Designing a minibinder for a bacterial phasin domain-containing protein

The target is a phasin domain-containing protein from bacteria.

Target sequence: MNQKQTQAKQTKEKKMDQKQMMKQMLEMNKMACDNAFQSIVTIQEQTQAMTNKFIEQASWLPAEAKKAIDEWLASYKKGREDFKKLVDTAYANMLKSF

Starting binder: SIVDEIKELMEDADDDDKLFIFMMTLMVAIRYTMFFPDPDERRELSEKLKEVVDAMEEGNIDEAIEALKRLISVMEEYSEEAIEQLN

This is the structural model for those sequences.
Amino acid sequence: MNQKQTQAKQTKEKKMDQKQMMKQMLEMNKMACDNAFQSIVTIQEQTQAMTNKFIEQASWLPAEAKKAIDEWLASYKKGREDFKKLVDTAYANMLKSF
Amino acid sequence: SIVDEIKELMEDADDDDKLFIFMMTLMVAIRYTMFFPDPDERRELSEKLKEVVDAMEEGNIDEAIEALKRLISVMEEYSEEAIEQLN
């Protein structure tokens, strides 16, 4: 006699389980994004350090070329940081649904 | 195209399914944008992602979906340009 109520409760509980799975997927993917971003930062910081050492030793390079390389590195770092802020905000907004 | 596939998935979706498809698609798009190292391409992709975020903050899911399609369209354009240069 309560089969319809039991089925409706089970359907509601299944939808709640699906929302919790989506929340966990978003959280796992955010952690994966953070780990990947940290790897990118590490590689880029190492590349910047090597590039700076090369520029210091490259007496054949014009000073304007050295300055342009420094500006590329700084612009790349700022773009990376700005992108990460947007990603963090996007995930925060998605997680508000839960 | 990916944009056309998103459009087809959305045509018969109710609001809950639209939100689900949107979130799944955005997760994938974010991970994909992390692999565009060119500063100018990343700047444009960041501008398109900001449009998605702004629409989400306004609570306008239909505009957020349209902004997400624009982000993906730019990503497809950059991928096609790279392939054409190889050929």

Every structure here, and the effect of every mutation, comes from computational prediction and not from measurement.

1. The first round changes M to Q at position 56, in the binder's third helix. The variant is a keeper, predicted to bind better. M56 rests against the target's N93 and M94, while Q56 stays beside N93 and hydrogen bonds to the backbone of target A90. An amide seems to suit this partly polar spot, and the variant becomes the template.

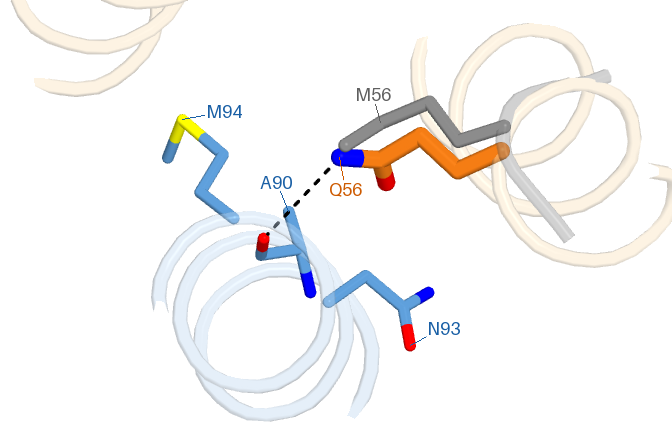
M to Q at position 56 near target A90, N93 and M94, with the old side chain gray, the new one orange and target residues blue. Here and below, any dashes link polar atoms that lie close in one sampled model; a bond that most other predictions lack is treated as absent in the text.

2. Three mutations go into the second helix: D to N at position 16, L to N at 26 and I to K at 30. Together they likely make a much looser binder, so the template stands. The pose shifts, and the binder loses D16's salt bridge to target K15, L26's contact with target M94, and I30's with target V87 and Y91. Polar side chains are probably a poor match for that greasy surface, though no single mutation is isolated.

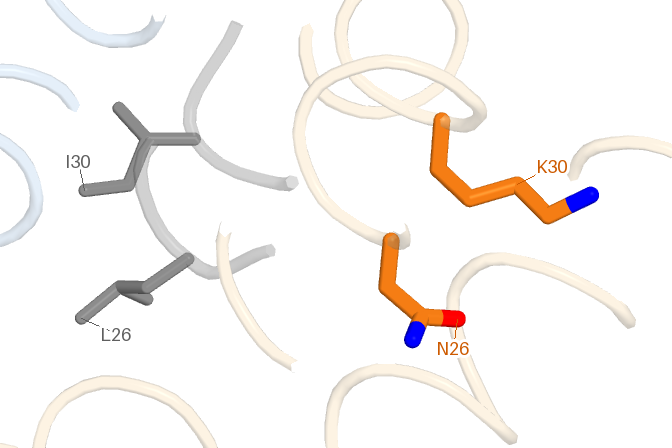
I to K at position 30 and L to N at 26, with the old binder laid onto the new pose and no target residue close enough to draw.

3. Next come M to Y at position 23, L to I at 26 and Q to T at 56. The set is a large predicted setback and is discarded. Y23 keeps the target's M22 and M94 and trades F98 for a hydrogen bond to S97, while I26 still meets M94. T56 loses touch with the target, perhaps because it is too short to reach the A90 backbone.

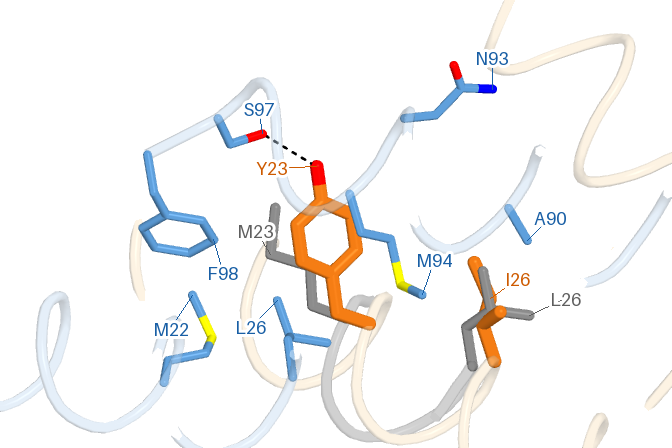
M to Y at position 23 and L to I at 26, with target residues including M22, M94, S97 and F98.

4. For R to L at position 42, in the third helix, the predicted binding verdict is worse, and the template is unchanged. R42 only grazes target F83, whereas L42 settles against Y76, G79, R80 and F83. Elsewhere, however, binder M23 and M24 both let go of target M22. The local gain may be outweighed by this rearrangement.

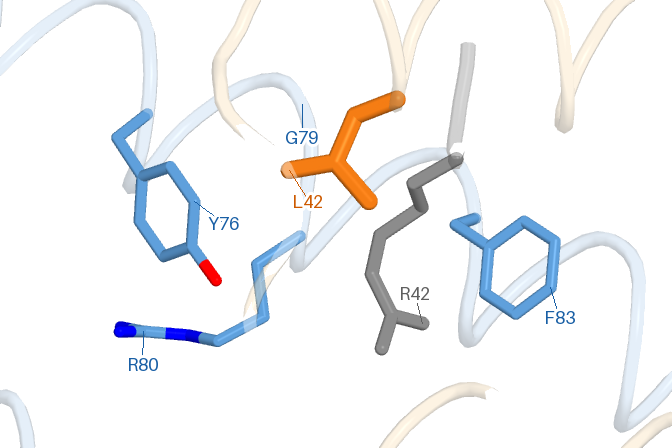
R to L at position 42, with target Y76, G79, R80 and F83.

5. With L to F at position 49, the binder's modelled hold is weaker, so the leucine stays. The ring keeps the target's F83 and L86 and adds V87 and A90, but binder R31 parts from target N29 and C33. The extra bulk may disturb the neighbouring fit in this template.

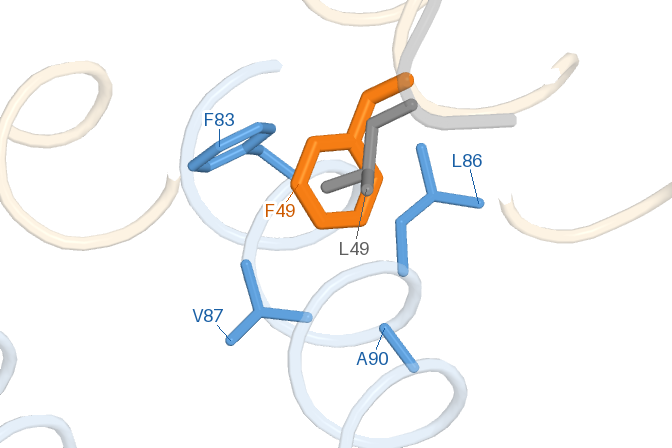
L to F at position 49, with target F83, L86, V87 and A90.

6. With L to K at position 19, M to Y at 24 and S to T at 46, predicted affinity stays about where it was, and nothing is carried forward. K19 gives up a faint contact with target S97. Y24 keeps target M25 but not M22, and T46 sits more firmly against target F83. Small gains and losses may cancel.

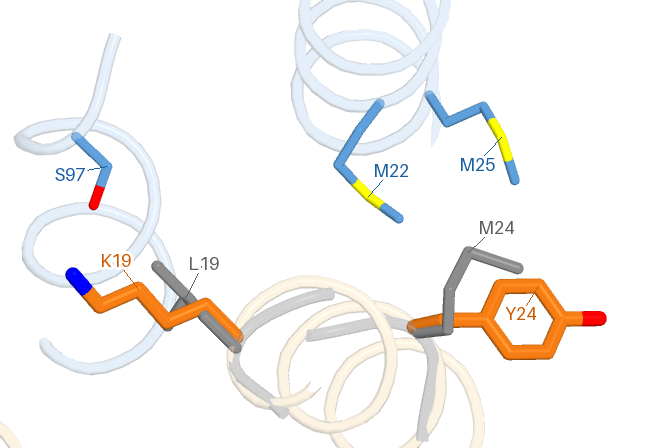
M to Y at position 24 and L to K at 19, with target M22, M25 and S97.

7. This round combines R to N at position 31, R to L at 42, E to D at 51 and E to N at 57. The variant is predicted to bind far worse and is dropped. N31 keeps the hydrogen bond to target N29 but loses C33. L42 again covers the target's Y76 to F83 patch, N57 hydrogen bonds to target N93, and position 51 stays off the interface. These contacts do not explain so large a fall.

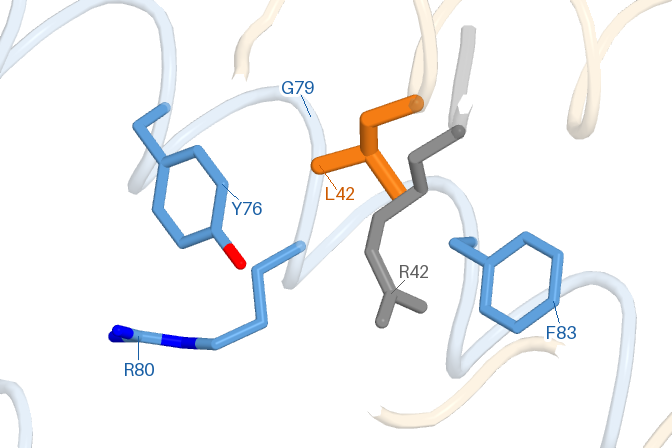
R to L at position 42, beside target Y76, G79, R80 and F83.

8. The mutations are F to I at position 20, M to I at 23, M to L at 34 and R to M at 42. They likely make a much looser binder, which the prediction cannot place reliably, and the template stands. There, F20 and M23 share target M22, and M34 lies against target C33, A36, F37 and F83. Branched replacements may fit these surfaces poorly, but no culprit can be singled out.

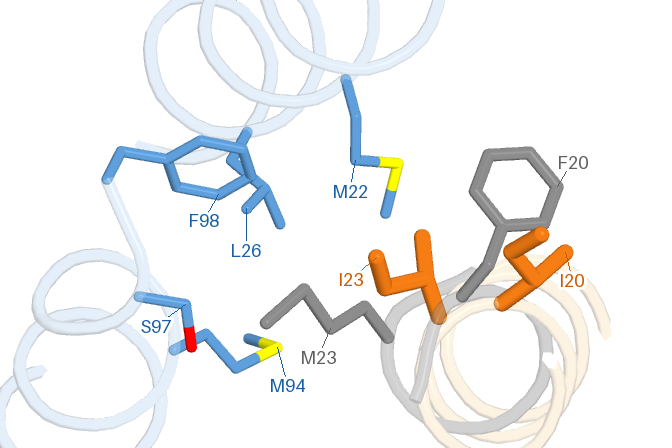
M to I at position 23 and F to I at 20, laid onto the earlier pose near target M22, L26, M94, S97 and F98.

9. Here the binder takes F to W at position 20, M to F at 27, R to L at 31 and E to D at 57. This is a predicted setback and is not kept. F27 leaves the target's M25 and L26 for A32 and C33, while W20 reaches M25 and binder M24 loses its partners. L31 cannot hydrogen bond to target N29, though D57 bonds to N93. The larger rings may crowd the second helix's face.

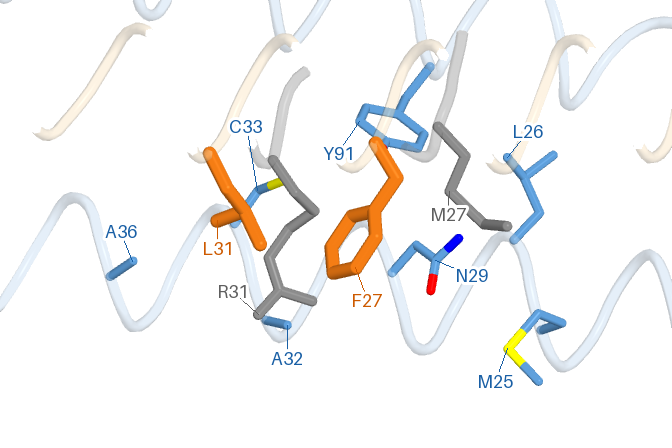
M to F at position 27 and R to L at 31, with target residues including M25, L26, N29, A32 and C33.

10. For E to A at position 57, the computed verdict is steady, so the template keeps its glutamate. E57 only brushes target T89 and N93, and alanine still skims N93. The hydrogen bond from binder R31 to target N29 also disappears, which suggests that neither it nor the glutamate contributes much.

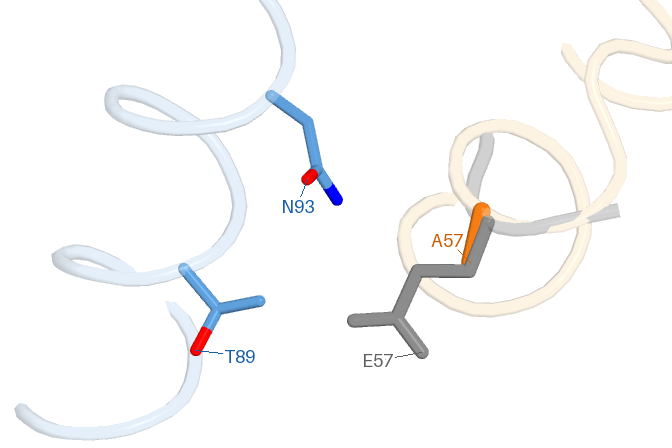
E to A at position 57, with target T89 and N93.

11. With M to I at position 34, L to M at 49 and Q to L at 56, the predicted hold is far weaker, and the variant is set aside. No dependable bound arrangement emerges. The mutations alter both residues that lie against target F83 from positions 34 and 49, and remove the amide that bonds to target A90. Any of these could matter.

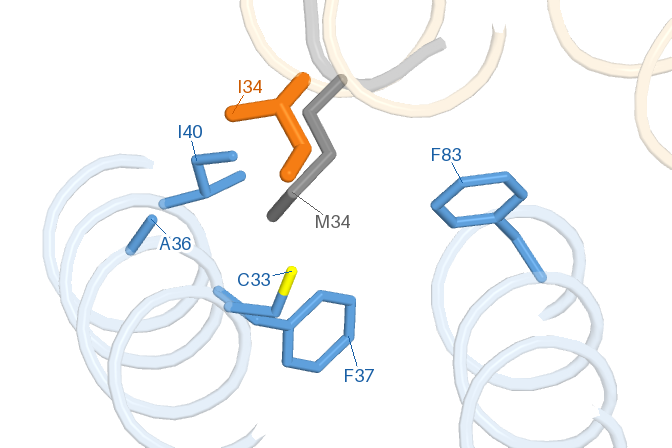
M to I at position 34, laid onto the earlier pose near target C33, A36, F37, I40 and F83.

12. With M to F at position 23, L to I at 49, K to M at 50 and E to Q at 57, predicted affinity falls sharply, and the template stays. Again the binder's placement is uncertain. The original M23 spans target M22, M94 and F98, and L49 and K50 both touch target L86, so reshaping both regions at once may be too disruptive.

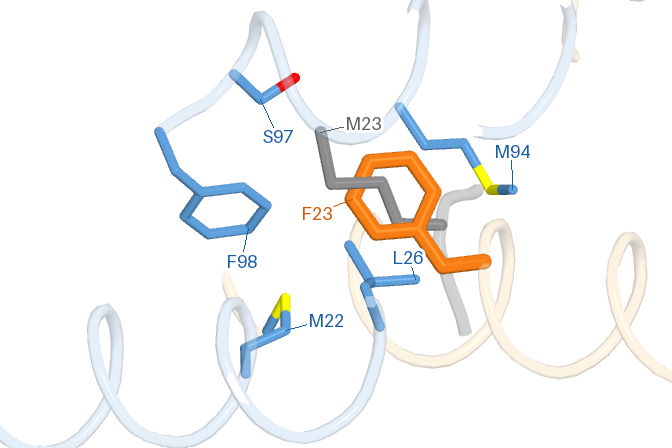
M to F at position 23, with target M22, L26, M94, S97 and F98.

13. The variant with E to D at position 57 shows no real gain or loss in predicted binding and is not adopted. Aspartate turns a glancing contact into a hydrogen bond with target N93. At the interface's edge, such a bond may be worth little more than one to water.

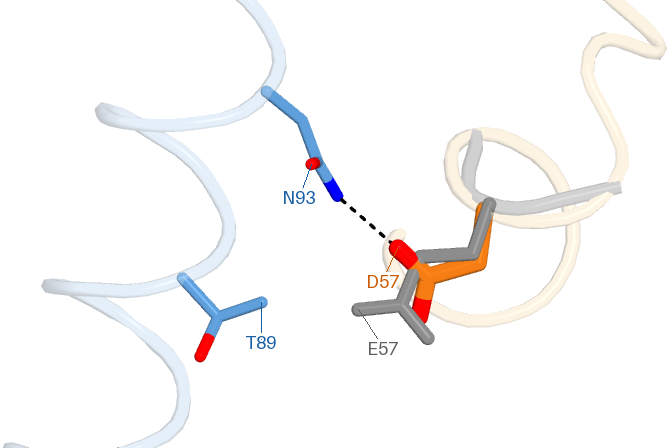
E to D at position 57, with target T89 and N93.

14. This round joins L to E at position 19, M to Y at 24 and R to L at 42. The trio likely makes a tighter binder and becomes the template. E19 stays lightly against target S97, Y24 rests on target M25, and L42 covers target Y76, G79, R80 and F83. This time binder M23 keeps its grip on target M22. L42 alone was unfavorable and Y24 was part of a neutral set, so the benefit seems to depend on the combination.

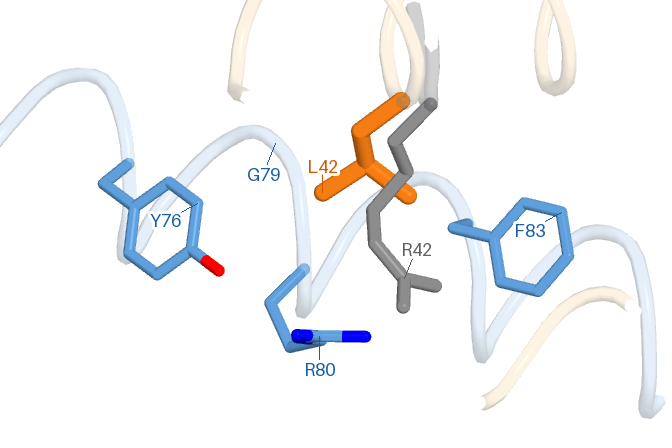
R to L at position 42, next to target Y76, G79, R80 and F83.

15. Now come P to K at position 37, in a loop, S to T at 46 and E to N at 57. They are a predicted setback and are left behind. The backbone of P37 hydrogen bonds to target Y76, while K37 only skims W72 and Y76. Positions 46 and 57 keep much the same contacts, but binder Y24 and M27 lose target M25. The loop change may contribute, though it is not tested alone.

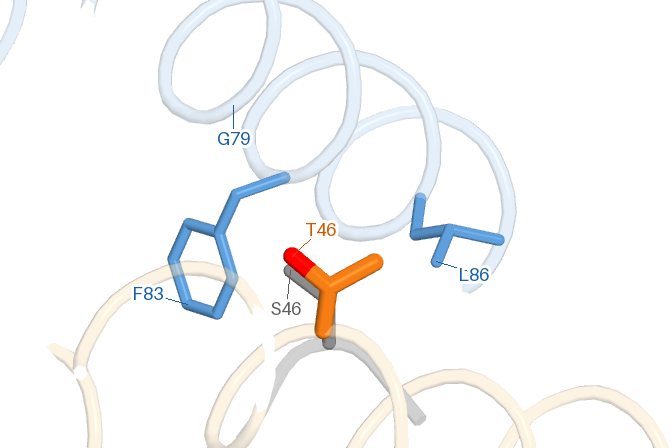
S to T at position 46, with target G79, F83 and L86.

16. For F to Y at position 20, T to I at 33, P to T at 37 and S to T at 46, the predicted verdict is improved, and all four enter the template. Y20 keeps target M22, and I33 offers target F83 a fully nonpolar partner. T37 swaps the backbone bond for close contact with target Y76, so that bond seems dispensable, and T46 meets target D82. Binder F35 also reaches target I40. Snugger packing is a plausible reason, but the credit is shared.

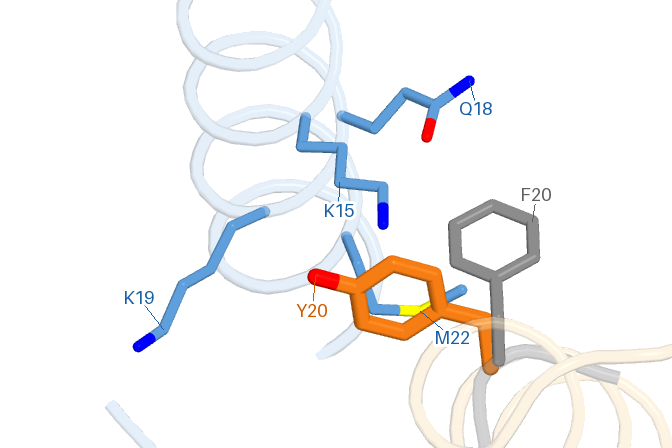
F to Y at position 20, with target K15, Q18, K19 and M22.

17. With I to V at position 6, M to S at 23 and L to F at 49, the modelled hold is essentially unchanged, so the template stays. Position 6 is off the interface. S23 keeps the target's M94 and F98 but loses M22 and L26, while F49 adds A90. Binder Y20 picks up target Q18, K19 and F98, which may compensate for the smaller residue at 23.

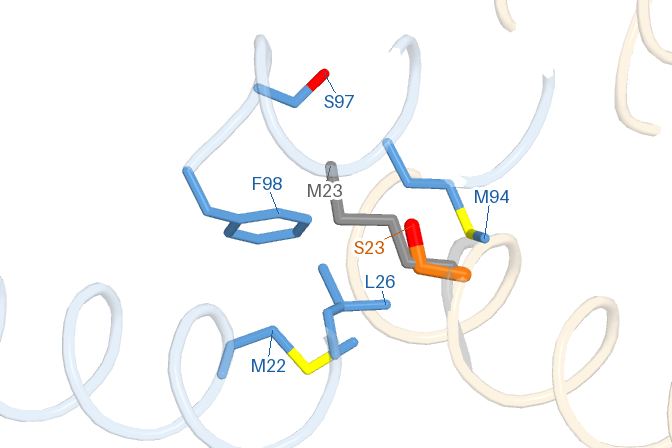
M to S at position 23, with target M22, L26, M94, S97 and F98.

The best design comes from round 16 and carries the mutations of rounds 1, 14 and 16. It is predicted to bind far better than the starting binder, with a confidently modelled interface.

Final binder: SIVDEIKELMEDADDDDKEYIFMYTLMVAIRYIMFFTDPDELRELTEKLKEVVDAQEEGNIDEAIEALKRLISVMEEYSEEAIEQLN

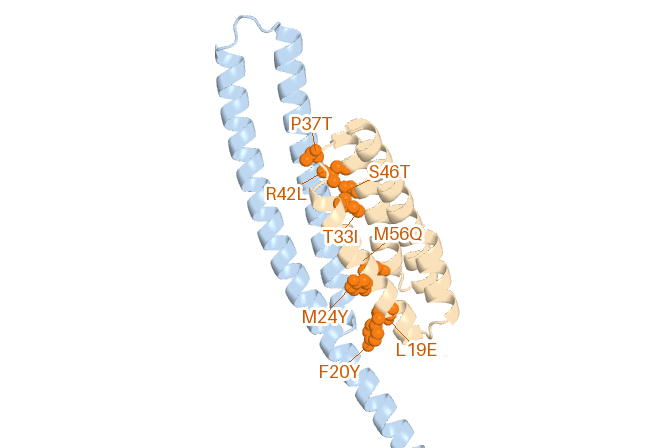
The final complex, with the target pale blue, the binder pale orange and side chains that differ from the start shown as orange spheres.

The predictions favor a largely hydrophobic face spread over the binder's second and third helices. At one end, binder Y20, M23, Y24, L26 and M27 cover the target's M22, M25, L26, M94 and F98. In the middle, nonpolar I30, I33, L49 and V53 meet the target's F83, L86, V87 and Y91. At the other end, M34 lies against target C33, A36, F37 and I40, while T37, P39 and L42 gather around target Y76, with leucine at 42 favored only alongside other mutations.

Among the polar positions, the clearest predicted preference is glutamine at 56, bonding to the backbone of target A90. Binder D16 pairs with target K15, and position 57 tolerates alanine, aspartate or glutamate.

The predictions argue against polar residues at binder positions 26 and 30, branched replacements for M34, larger residues at 23 and 27, and giving up Q56, although each was tried only in combination. They also warn against judging a mutation by its own new contacts: L42 and F49 each touch more of the target, yet each alone is predicted to weaken binding.